# Designing a minibinder for a BolA family regulator

The binder covers a mixed surface on a BolA family transcriptional regulator from Betaproteobacteria: a helical stretch bearing leucines, a histidine and basic side chains, together with the neighbouring strands and loops.

Target sequence: MTPEFVQQLITDRLDATHVHVNGDGHHFYARIVSPRFEGLGLLARHRLVKDALKDVIDSGELHALSLEKTATPAEWAAQ

Starting binder, 83 residues: QKEELIKIADKLLDILLKHAENNKEANEIVTQALDKFDFIKKQFSPFSSEFYKKLQRLFYSIFRKLKKVSGPDFEAFKIIFFQ

Predicted complex (target, then binder):
């Protein structure tokens, strides 16, 4: 599992407009901008991402994923 | 009683996620704690003493690792879980 592959999964499954994934093959760190976060608090955003990636998390292919940023496009544009 | 604990824990996790947003180590700790909380909710009845004890241990571990979190929701949590 590579950071680039994780980035593509997040992009496709969350309709993300911006994704940056870093990691060492065991721990991955993601910064995600997605319209699917609209109206959601941070906890709900984290659960949405983890639910979207549940298959690769449960299989152990994606062992540890930390979400450093979960923003809507509006929040991203306003920074 | 136990439903209130879940709501308080959810609110505290939301605050901790915000606290950890720009700190890689803190974010890792809180994100793993979210997974453990969800497992505890799935595994134990919210009306059981085991549920309360597991939540207490979970949040105590988080606070030890994160050094300091403050605010009225955090102080309410301390009273409920650590009195």
């Amino acid at each position: 599992m590579t950071p680039e592959f994780v980035q593509q999964l997040i992009t496709d499954r969350l309709d993300a407009t911006h994704v940056h994934v870093n990691g060492d093959g065991h721990h991955f760190y993601a910064r995600i901008v997605s319209p699917r976060f609209e109206g959601l608090g941070l906890l709900a955003r984290h659960r949405l991402v983890k639910d979207a990636l549940k298959d690769v998390i449960d299989s152990g292919e994606l062992h540890a994923l930390s979400l450093e940023k979960t923003a809507t496009p509006a929040e991203w544009a306003a920074q | 009683q136990k439903e209130e604990l879940i709501k308080i824990a959810d609110k505290l996790l939301d605050i901790l996620l915000k606290h950890a947003e720009n700190n890689k180590e803190a974010n890792e700790i809180v994100t793993q704690a979210l997974d453990k909380f969800d497992f505890i909710k799935k595994q134990f009845s919210p009306f059981s003493s085991e549920f309360y004890k597991k939540l207490q241990r979970l949040f105590y571990s988080i606070f030890r690792k994160l050094k300091k979190v403050s605010g009225p929701d955090f102080e309410a949590f301390k009273i409920i879980f650590f009195q």

All structures and binding outcomes here come from computer modelling, not from experiment. Each candidate is made from, and compared with, the parent sequence, meaning the best design so far. Replacements are always in the binder.

## The faces of binder helices 1 and 2

What happens with Leu17Gly/Asp35Ser?

Prediction: The modelled interface deteriorates. In the parent, Leu17 on helix 1 rests against target Leu42, Leu43 and His46, while Asp35 on helix 2 forms a salt bridge with target Lys50. The candidate has no reliable placement, plausibly because it gives up both a nonpolar side chain and a charge pair.

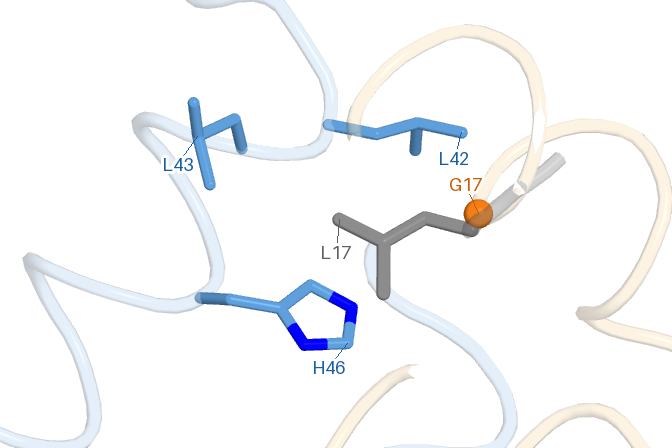
Leu17Gly, laid onto the parent's pose near target Leu42, Leu43 and His46, with the old side chain gray, the new one orange and the target's residues blue. The close-ups each come from a single predicted structure, whose polar contacts are dashed; only those that persist from model to model count as bonds in the text.

How does Asn22Ser/Thr31Trp fare?

Prediction: The effect is negative, and the binder's position becomes uncertain. Asn22, in a loop, has no lasting contact with the target, whereas Thr31 on helix 2 lies against target Ser66. Tryptophan may be too bulky there, though the pair does not isolate it.

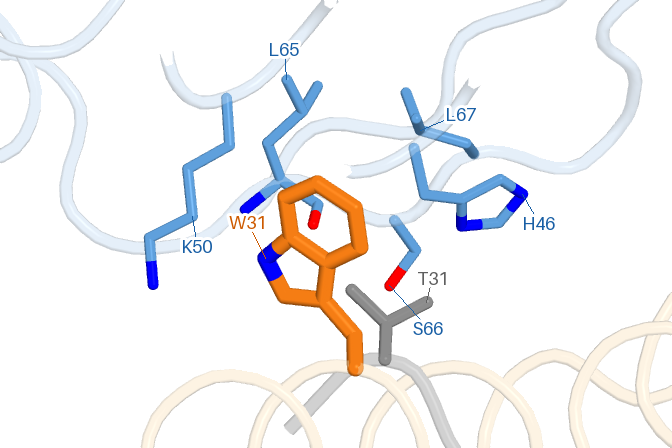
Thr31Trp with target His46, Lys50, Leu65, Ser66 and Leu67.

What follows from Asp14Ser/Asp38Asn?

Prediction: The interface deteriorates in the model. Asp14 on helix 1 hydrogen-bonds to the backbone of target Leu42 and Leu43, and Asp38 on helix 2 pairs with target Arg47. Both replacements remove a negative charge, and with no dependable pose their contributions cannot be separated.

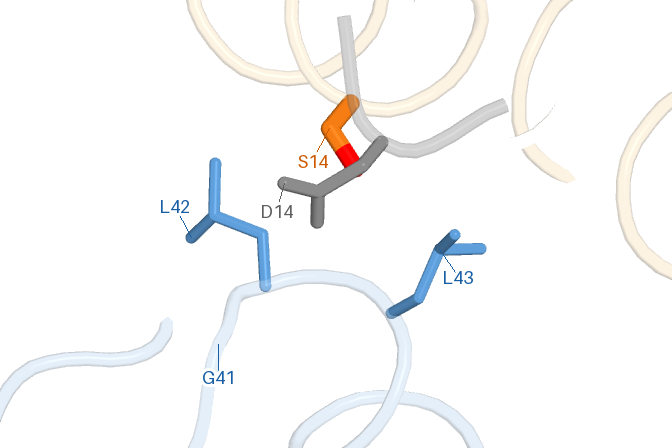
Asp14Ser beside target Gly41, Leu42 and Leu43.

What does Leu17Met/Glu28Ala do?

Prediction: Its effect is negative, with no settled binding arrangement. Methionine keeps position 17 nonpolar, but alanine cannot reproduce the hydrogen bond from Glu28, on helix 2, to target His27. That loss is one possible cause.

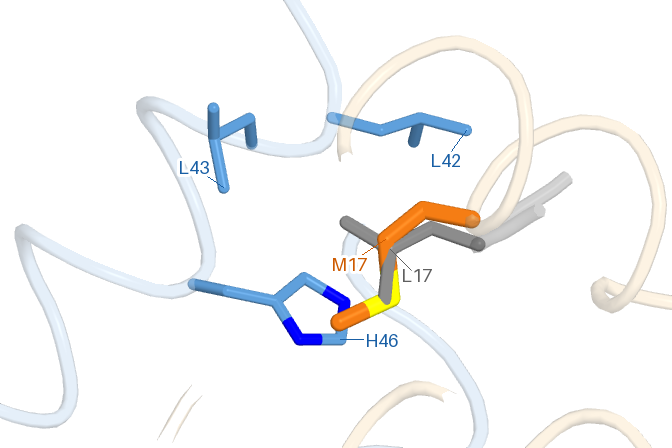
Leu17Met near target Leu42, Leu43 and His46.

And Thr31His/Gln32Leu?

Prediction: The modelled interface deteriorates, and the docking is uncertain. Histidine puts a ring where Thr31 meets target Ser66, while leucine replaces a glutamine that only grazes target His27. Crowding at position 31 is conceivable but unproven.

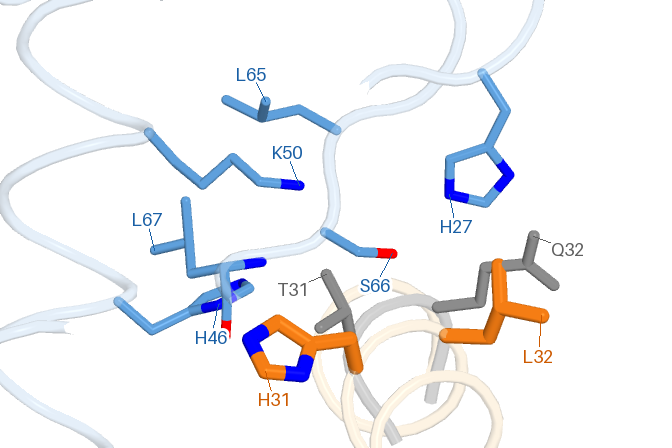
Thr31His/Gln32Leu among target His27, His46, Lys50, Leu65, Ser66 and Leu67.

## The leucine patch and its surroundings

What comes of Leu34Ile?

Prediction: The modelled interface improves. On helix 2, isoleucine sits against target Leu43 and His46, just as leucine does. The contacts therefore do not explain the gain, although branching nearer the backbone may give a snugger fit. This candidate becomes the parent sequence.

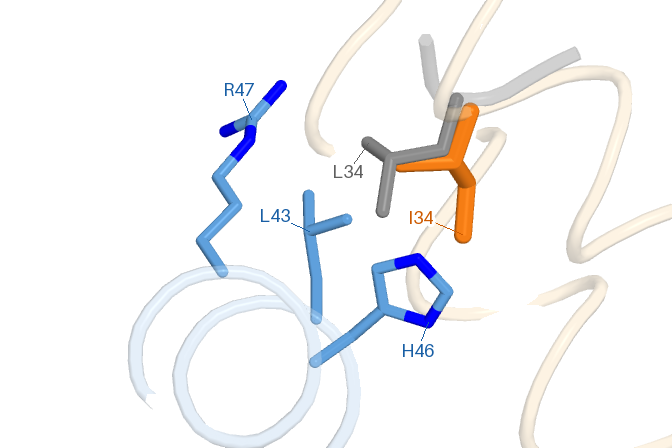
Leu34Ile with target Leu43, His46 and Arg47.

How does the interface respond to Leu17Gln/Phe37Leu?

Prediction: It deteriorates sharply, leaving no trustworthy pose. Glutamine brings a polar amide to where Leu17 meets target Leu42 and Leu43, probably a poor match. Phe37 on helix 2 only brushes target Arg47, but shrinking it could also disturb the binder's own packing.

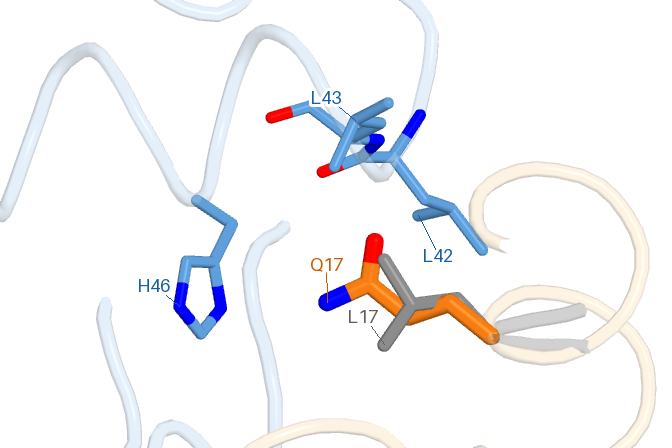
Leu17Gln, laid onto the parent's pose by target Leu42, Leu43 and His46.

What is the effect of Glu28Asp/Asp35His?

Prediction: Strongly negative, and the binder cannot be placed with confidence. In this parent, Glu28 lies against target His27 and Tyr29 and hydrogen-bonds to the tyrosine, which the shorter aspartate may not reach. Histidine, meanwhile, lacks the charge that pairs Asp35 with target Lys50.

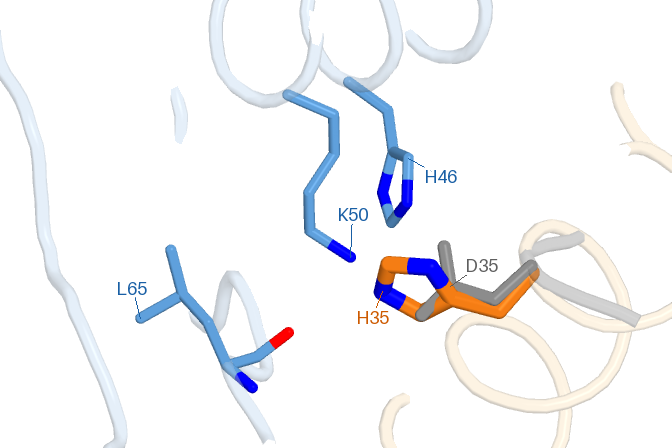
Asp35His, laid onto the parent's pose by target His46, Lys50 and Leu65.

What about Leu17Met by itself?

Prediction: The modelled interface is essentially unchanged, and the parent stays. Methionine keeps the contact with target Leu42 and trades target Leu43 for His46; binder Leu13 also loses touch with Leu43. A flexible nonpolar chain seems acceptable here, which points to Glu28Ala as the likelier problem in the earlier pair.

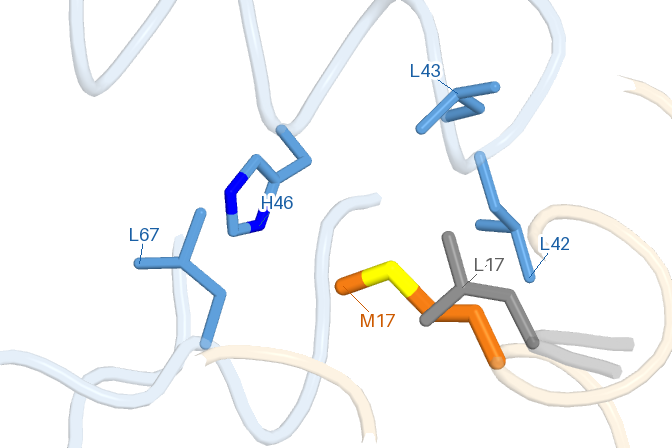
Leu17Met with target Leu42, Leu43, His46 and Leu67.

Where does Ile34Ser lead?

Prediction: The effect is negative. Isoleucine fits against target Leu43 and His46, whereas serine makes only glancing contact with Leu43. As the sole replacement, it suggests that this site needs more nonpolar surface than a small hydroxyl side chain offers.

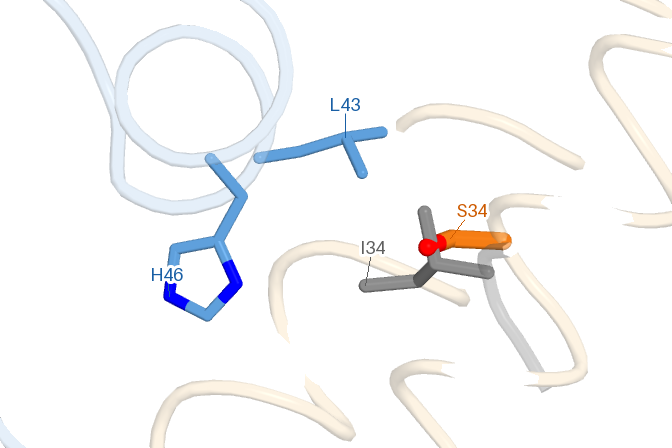
Ile34Ser beside target Leu43 and His46.

## Around target His46 and Arg47

What happens with Asp10Arg/Phe37Tyr?

Prediction: The modelled interface deteriorates severely, and no clear pose emerges. Asp10 on helix 1 touches target Leu43 and forms a salt bridge with target Arg47, so arginine would turn attraction into repulsion. The hydroxyl added at position 37, near the same arginine, may also contribute.

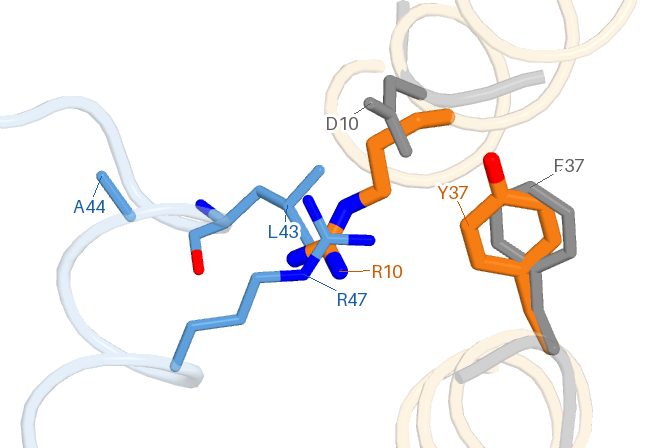
Asp10Arg/Phe37Tyr, laid onto the parent's pose near target Leu43, Ala44 and Arg47.

How does Asp14Ile/Thr31Val fare?

Prediction: The effect is strongly negative, with the placement unresolved. Isoleucine cannot make the side-chain hydrogen bonds that link Asp14 to the backbone of target Leu42 and Leu43. Valine removes the hydroxyl of Thr31, which sits loosely by target His46, Leu65, Ser66 and Leu67. Both sites may prefer polar groups.

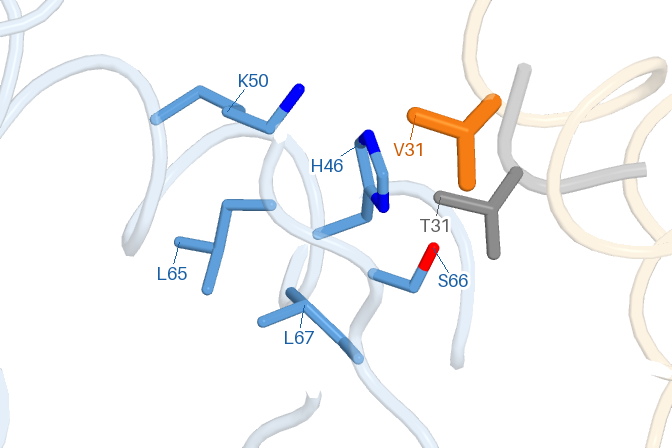
Thr31Val among target His46, Lys50, Leu65, Ser66 and Leu67.

What does Thr31Val/Ile34Tyr do?

Prediction: The interface deteriorates greatly, and the model finds no convincing arrangement. Position 31 loses its polarity, while a large ring replaces the isoleucine against target Leu43 and His46. Crowding is plausible, but valine occurs in the previous candidate too and could share the blame.

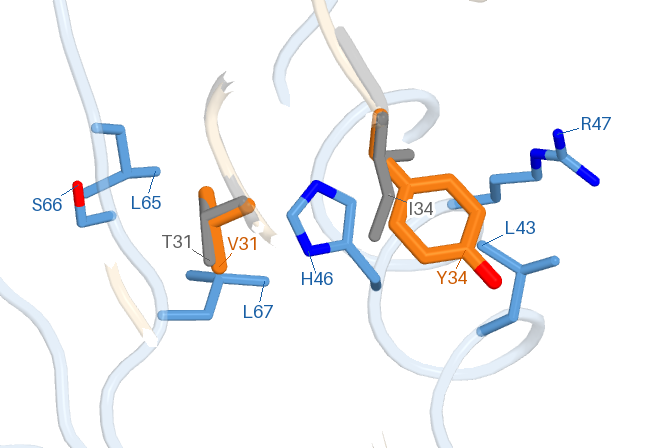
Thr31Val/Ile34Tyr, laid onto the parent's pose by target Leu43, His46, Arg47, Leu65, Ser66 and Leu67.

What follows from Asp14Ser/Thr31Asn?

Prediction: The modelled interface improves greatly. Where threonine merely skims the target, Asn31 hydrogen-bonds to target His46 and the backbone of Leu67, and nestles against His46 and Ser66. Its amide can both donate and accept hydrogen bonds, which suits these partners. Ser14 still touches target Leu43 but loses aspartate's backbone bonds, and binder Leu13 loses its contact with Leu43. The contacts point to asparagine, although neither replacement is tried alone. Both pass into the new parent sequence.

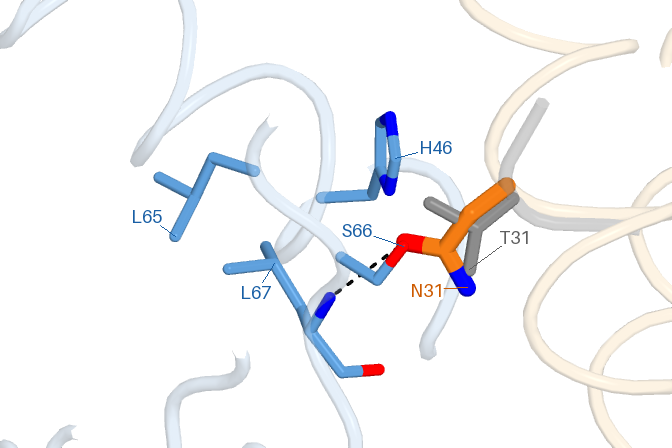
Thr31Asn with target His46, Leu65, Ser66 and Leu67.

What is the effect of Asp35Asn/Lys41Trp?

Prediction: Negative, by a wide margin. Asp35 now hydrogen-bonds to target His46 besides pairing with target Lys50; asparagine retains only a hydrogen bond to Lys50. Tryptophan on helix 2 removes the positive charge of Lys41 near target Arg47 but scarcely reaches that residue. Binder Asn31 also stops packing against His46, and binder Lys24 loses a salt bridge to target Glu68. These losses apparently outweigh any relief from repulsion.

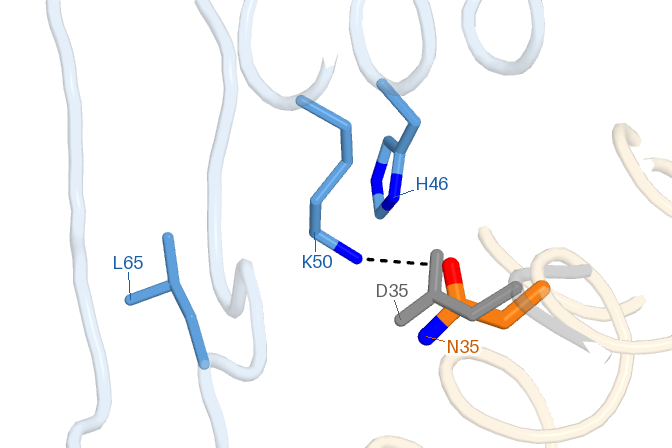
Asp35Asn near target His46, Lys50 and Leu65.

And Leu17Phe/Ile34Phe?

Prediction: The modelled interface deteriorates markedly. Both rings reach more of the target: Phe17 adds Leu43 and His46 to its Leu42 contact, and Phe34 adds Arg47 to Leu43 and His46. Yet target His46 loses its packing with binder Asn31 and its hydrogen bond with Asp35, and the salt bridge from binder Lys24 to target Glu68 disappears. The extra bulk seems to displace useful polar contacts.

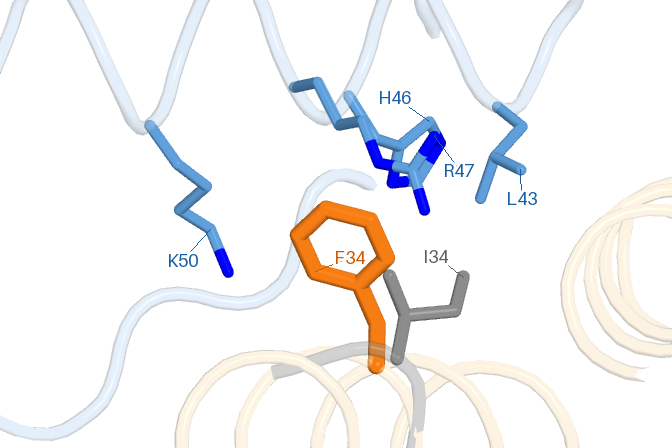
Ile34Phe with target Leu43, His46, Arg47 and Lys50.

## The margins of the interface and beyond

What comes of Ala9Val/Ile62Thr?

Prediction: The effect is positive. Neither position 9 on helix 1 nor position 62 on helix 3 holds a steady contact with the target, before or after. Elsewhere, binder Leu13 regains target Leu43 and Glu28 gains a hydrogen bond to target His27. A subtle adjustment of the helices is possible, but the contacts give no direct explanation. Both replacements join the parent sequence.

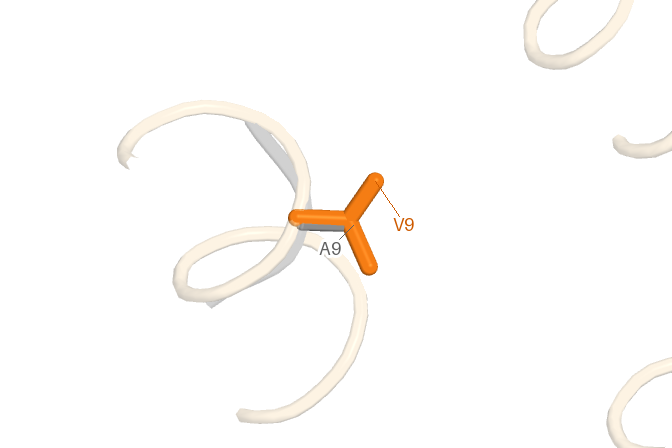
Ala9Val, with no target residue close enough to be drawn.

How does Lys7Arg/Lys41Ser fare?

Prediction: The modelled interface deteriorates. Position 7 on helix 1 stays out of steady contact, while Ser41 exchanges a like-charge encounter with target Arg47 for a hydrogen bond. However, the pose shifts: binder Asp10 moves toward target Gly41 and Leu42, giving up its Arg47 salt bridge, and both Asp10 and Leu13 lose target Leu43. The local gain appears to cost more elsewhere.

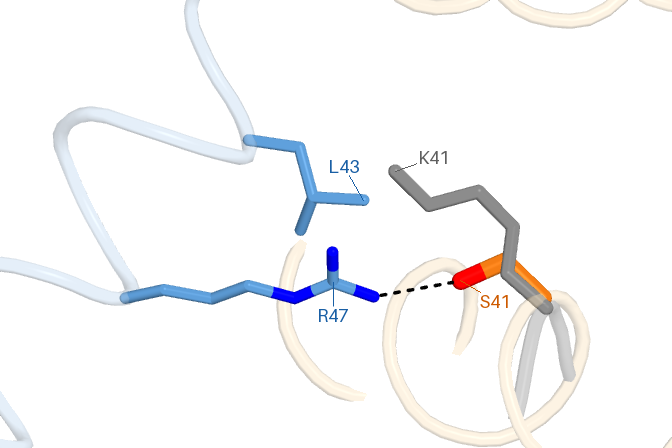
Lys41Ser near target Leu43 and Arg47, with the old binder laid onto the new pose.

What does Leu13Phe/Asn27Ile do?

Prediction: Its effect is negative. Phe13 on helix 1 keeps leucine's contact with target Leu43. On helix 2, Ile27 leans on target Glu68 but cannot replace asparagine's hydrogen bond to the backbone of target Leu67. Binder Asp10 again trades its Arg47 salt bridge for target Gly41 and Leu42, while Lys18 loses target Leu42 and Glu28 its bond to target His27. Either replacement could be responsible.

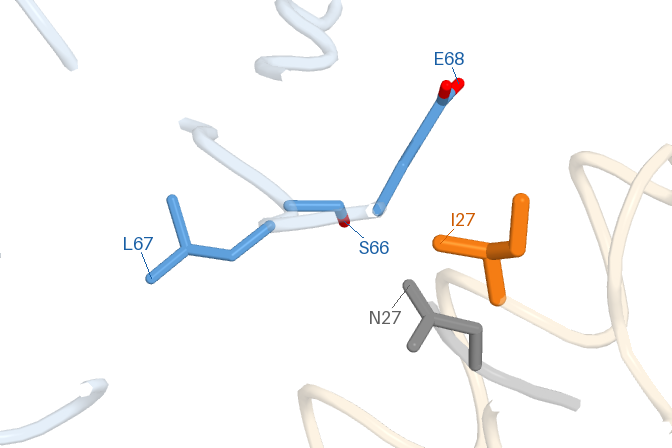
Asn27Ile beside target Ser66, Leu67 and Glu68.

## The interface as a whole

The best design carries Ala9Val/Asp14Ser/Thr31Asn/Leu34Ile/Ile62Thr. Its interface is modelled with confidence and is predicted to be far better than the starting one.

Final binder: QKEELIKIVDKLLSILLKHAENNKEANEIVNQAIDKFDFIKKQFSPFSSEFYKKLQRLFYSTFRKLKKVSGPDFEAFKIIFFQ

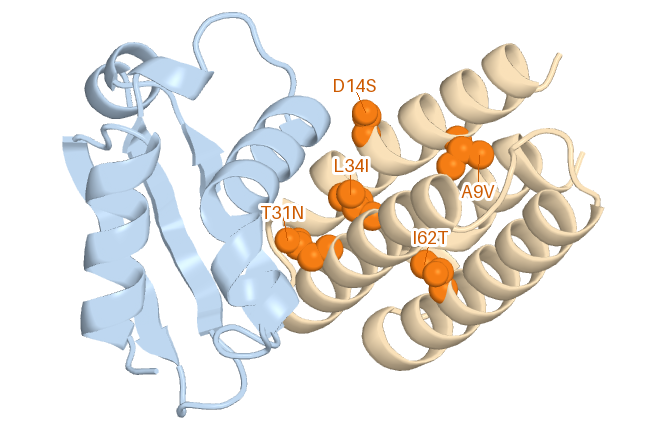
The final complex, with the target pale blue, the binder pale orange and the side chains that differ from the start as orange spheres.

What does this target want from a binder?

The predictions favor medium-sized nonpolar side chains over target Leu42, Leu43 and His46: leucine at binder position 13, leucine or methionine at 17, and isoleucine at 34. Beside these, they favor asparagines at 27 and 31, both bonded to the backbone of target Leu67, with Asn31 also engaging target His46. Serine is accommodated at 14, at least alongside Asn31.

Acidic side chains complete the preferred pattern. Binder Asp10 and Asp38 pair with target Arg47, Asp35 with target Lys50 and His46, and Glu28 reaches target His27 and Tyr29. Binder Lys18 and Lys24 add packing against target Leu42 and Tyr29, respectively.

The predictions argue against serine at 34 and, less directly because the replacements come in pairs, against rings at 17, 31 or 34, glycine or glutamine at 17, and loss of the acidic contacts. Binder Lys41 remains near target Arg47, yet neither candidate that removes this like charge improves the modelled interface. What they favor overall is compact packing that leaves the surrounding hydrogen bonds and salt bridges intact.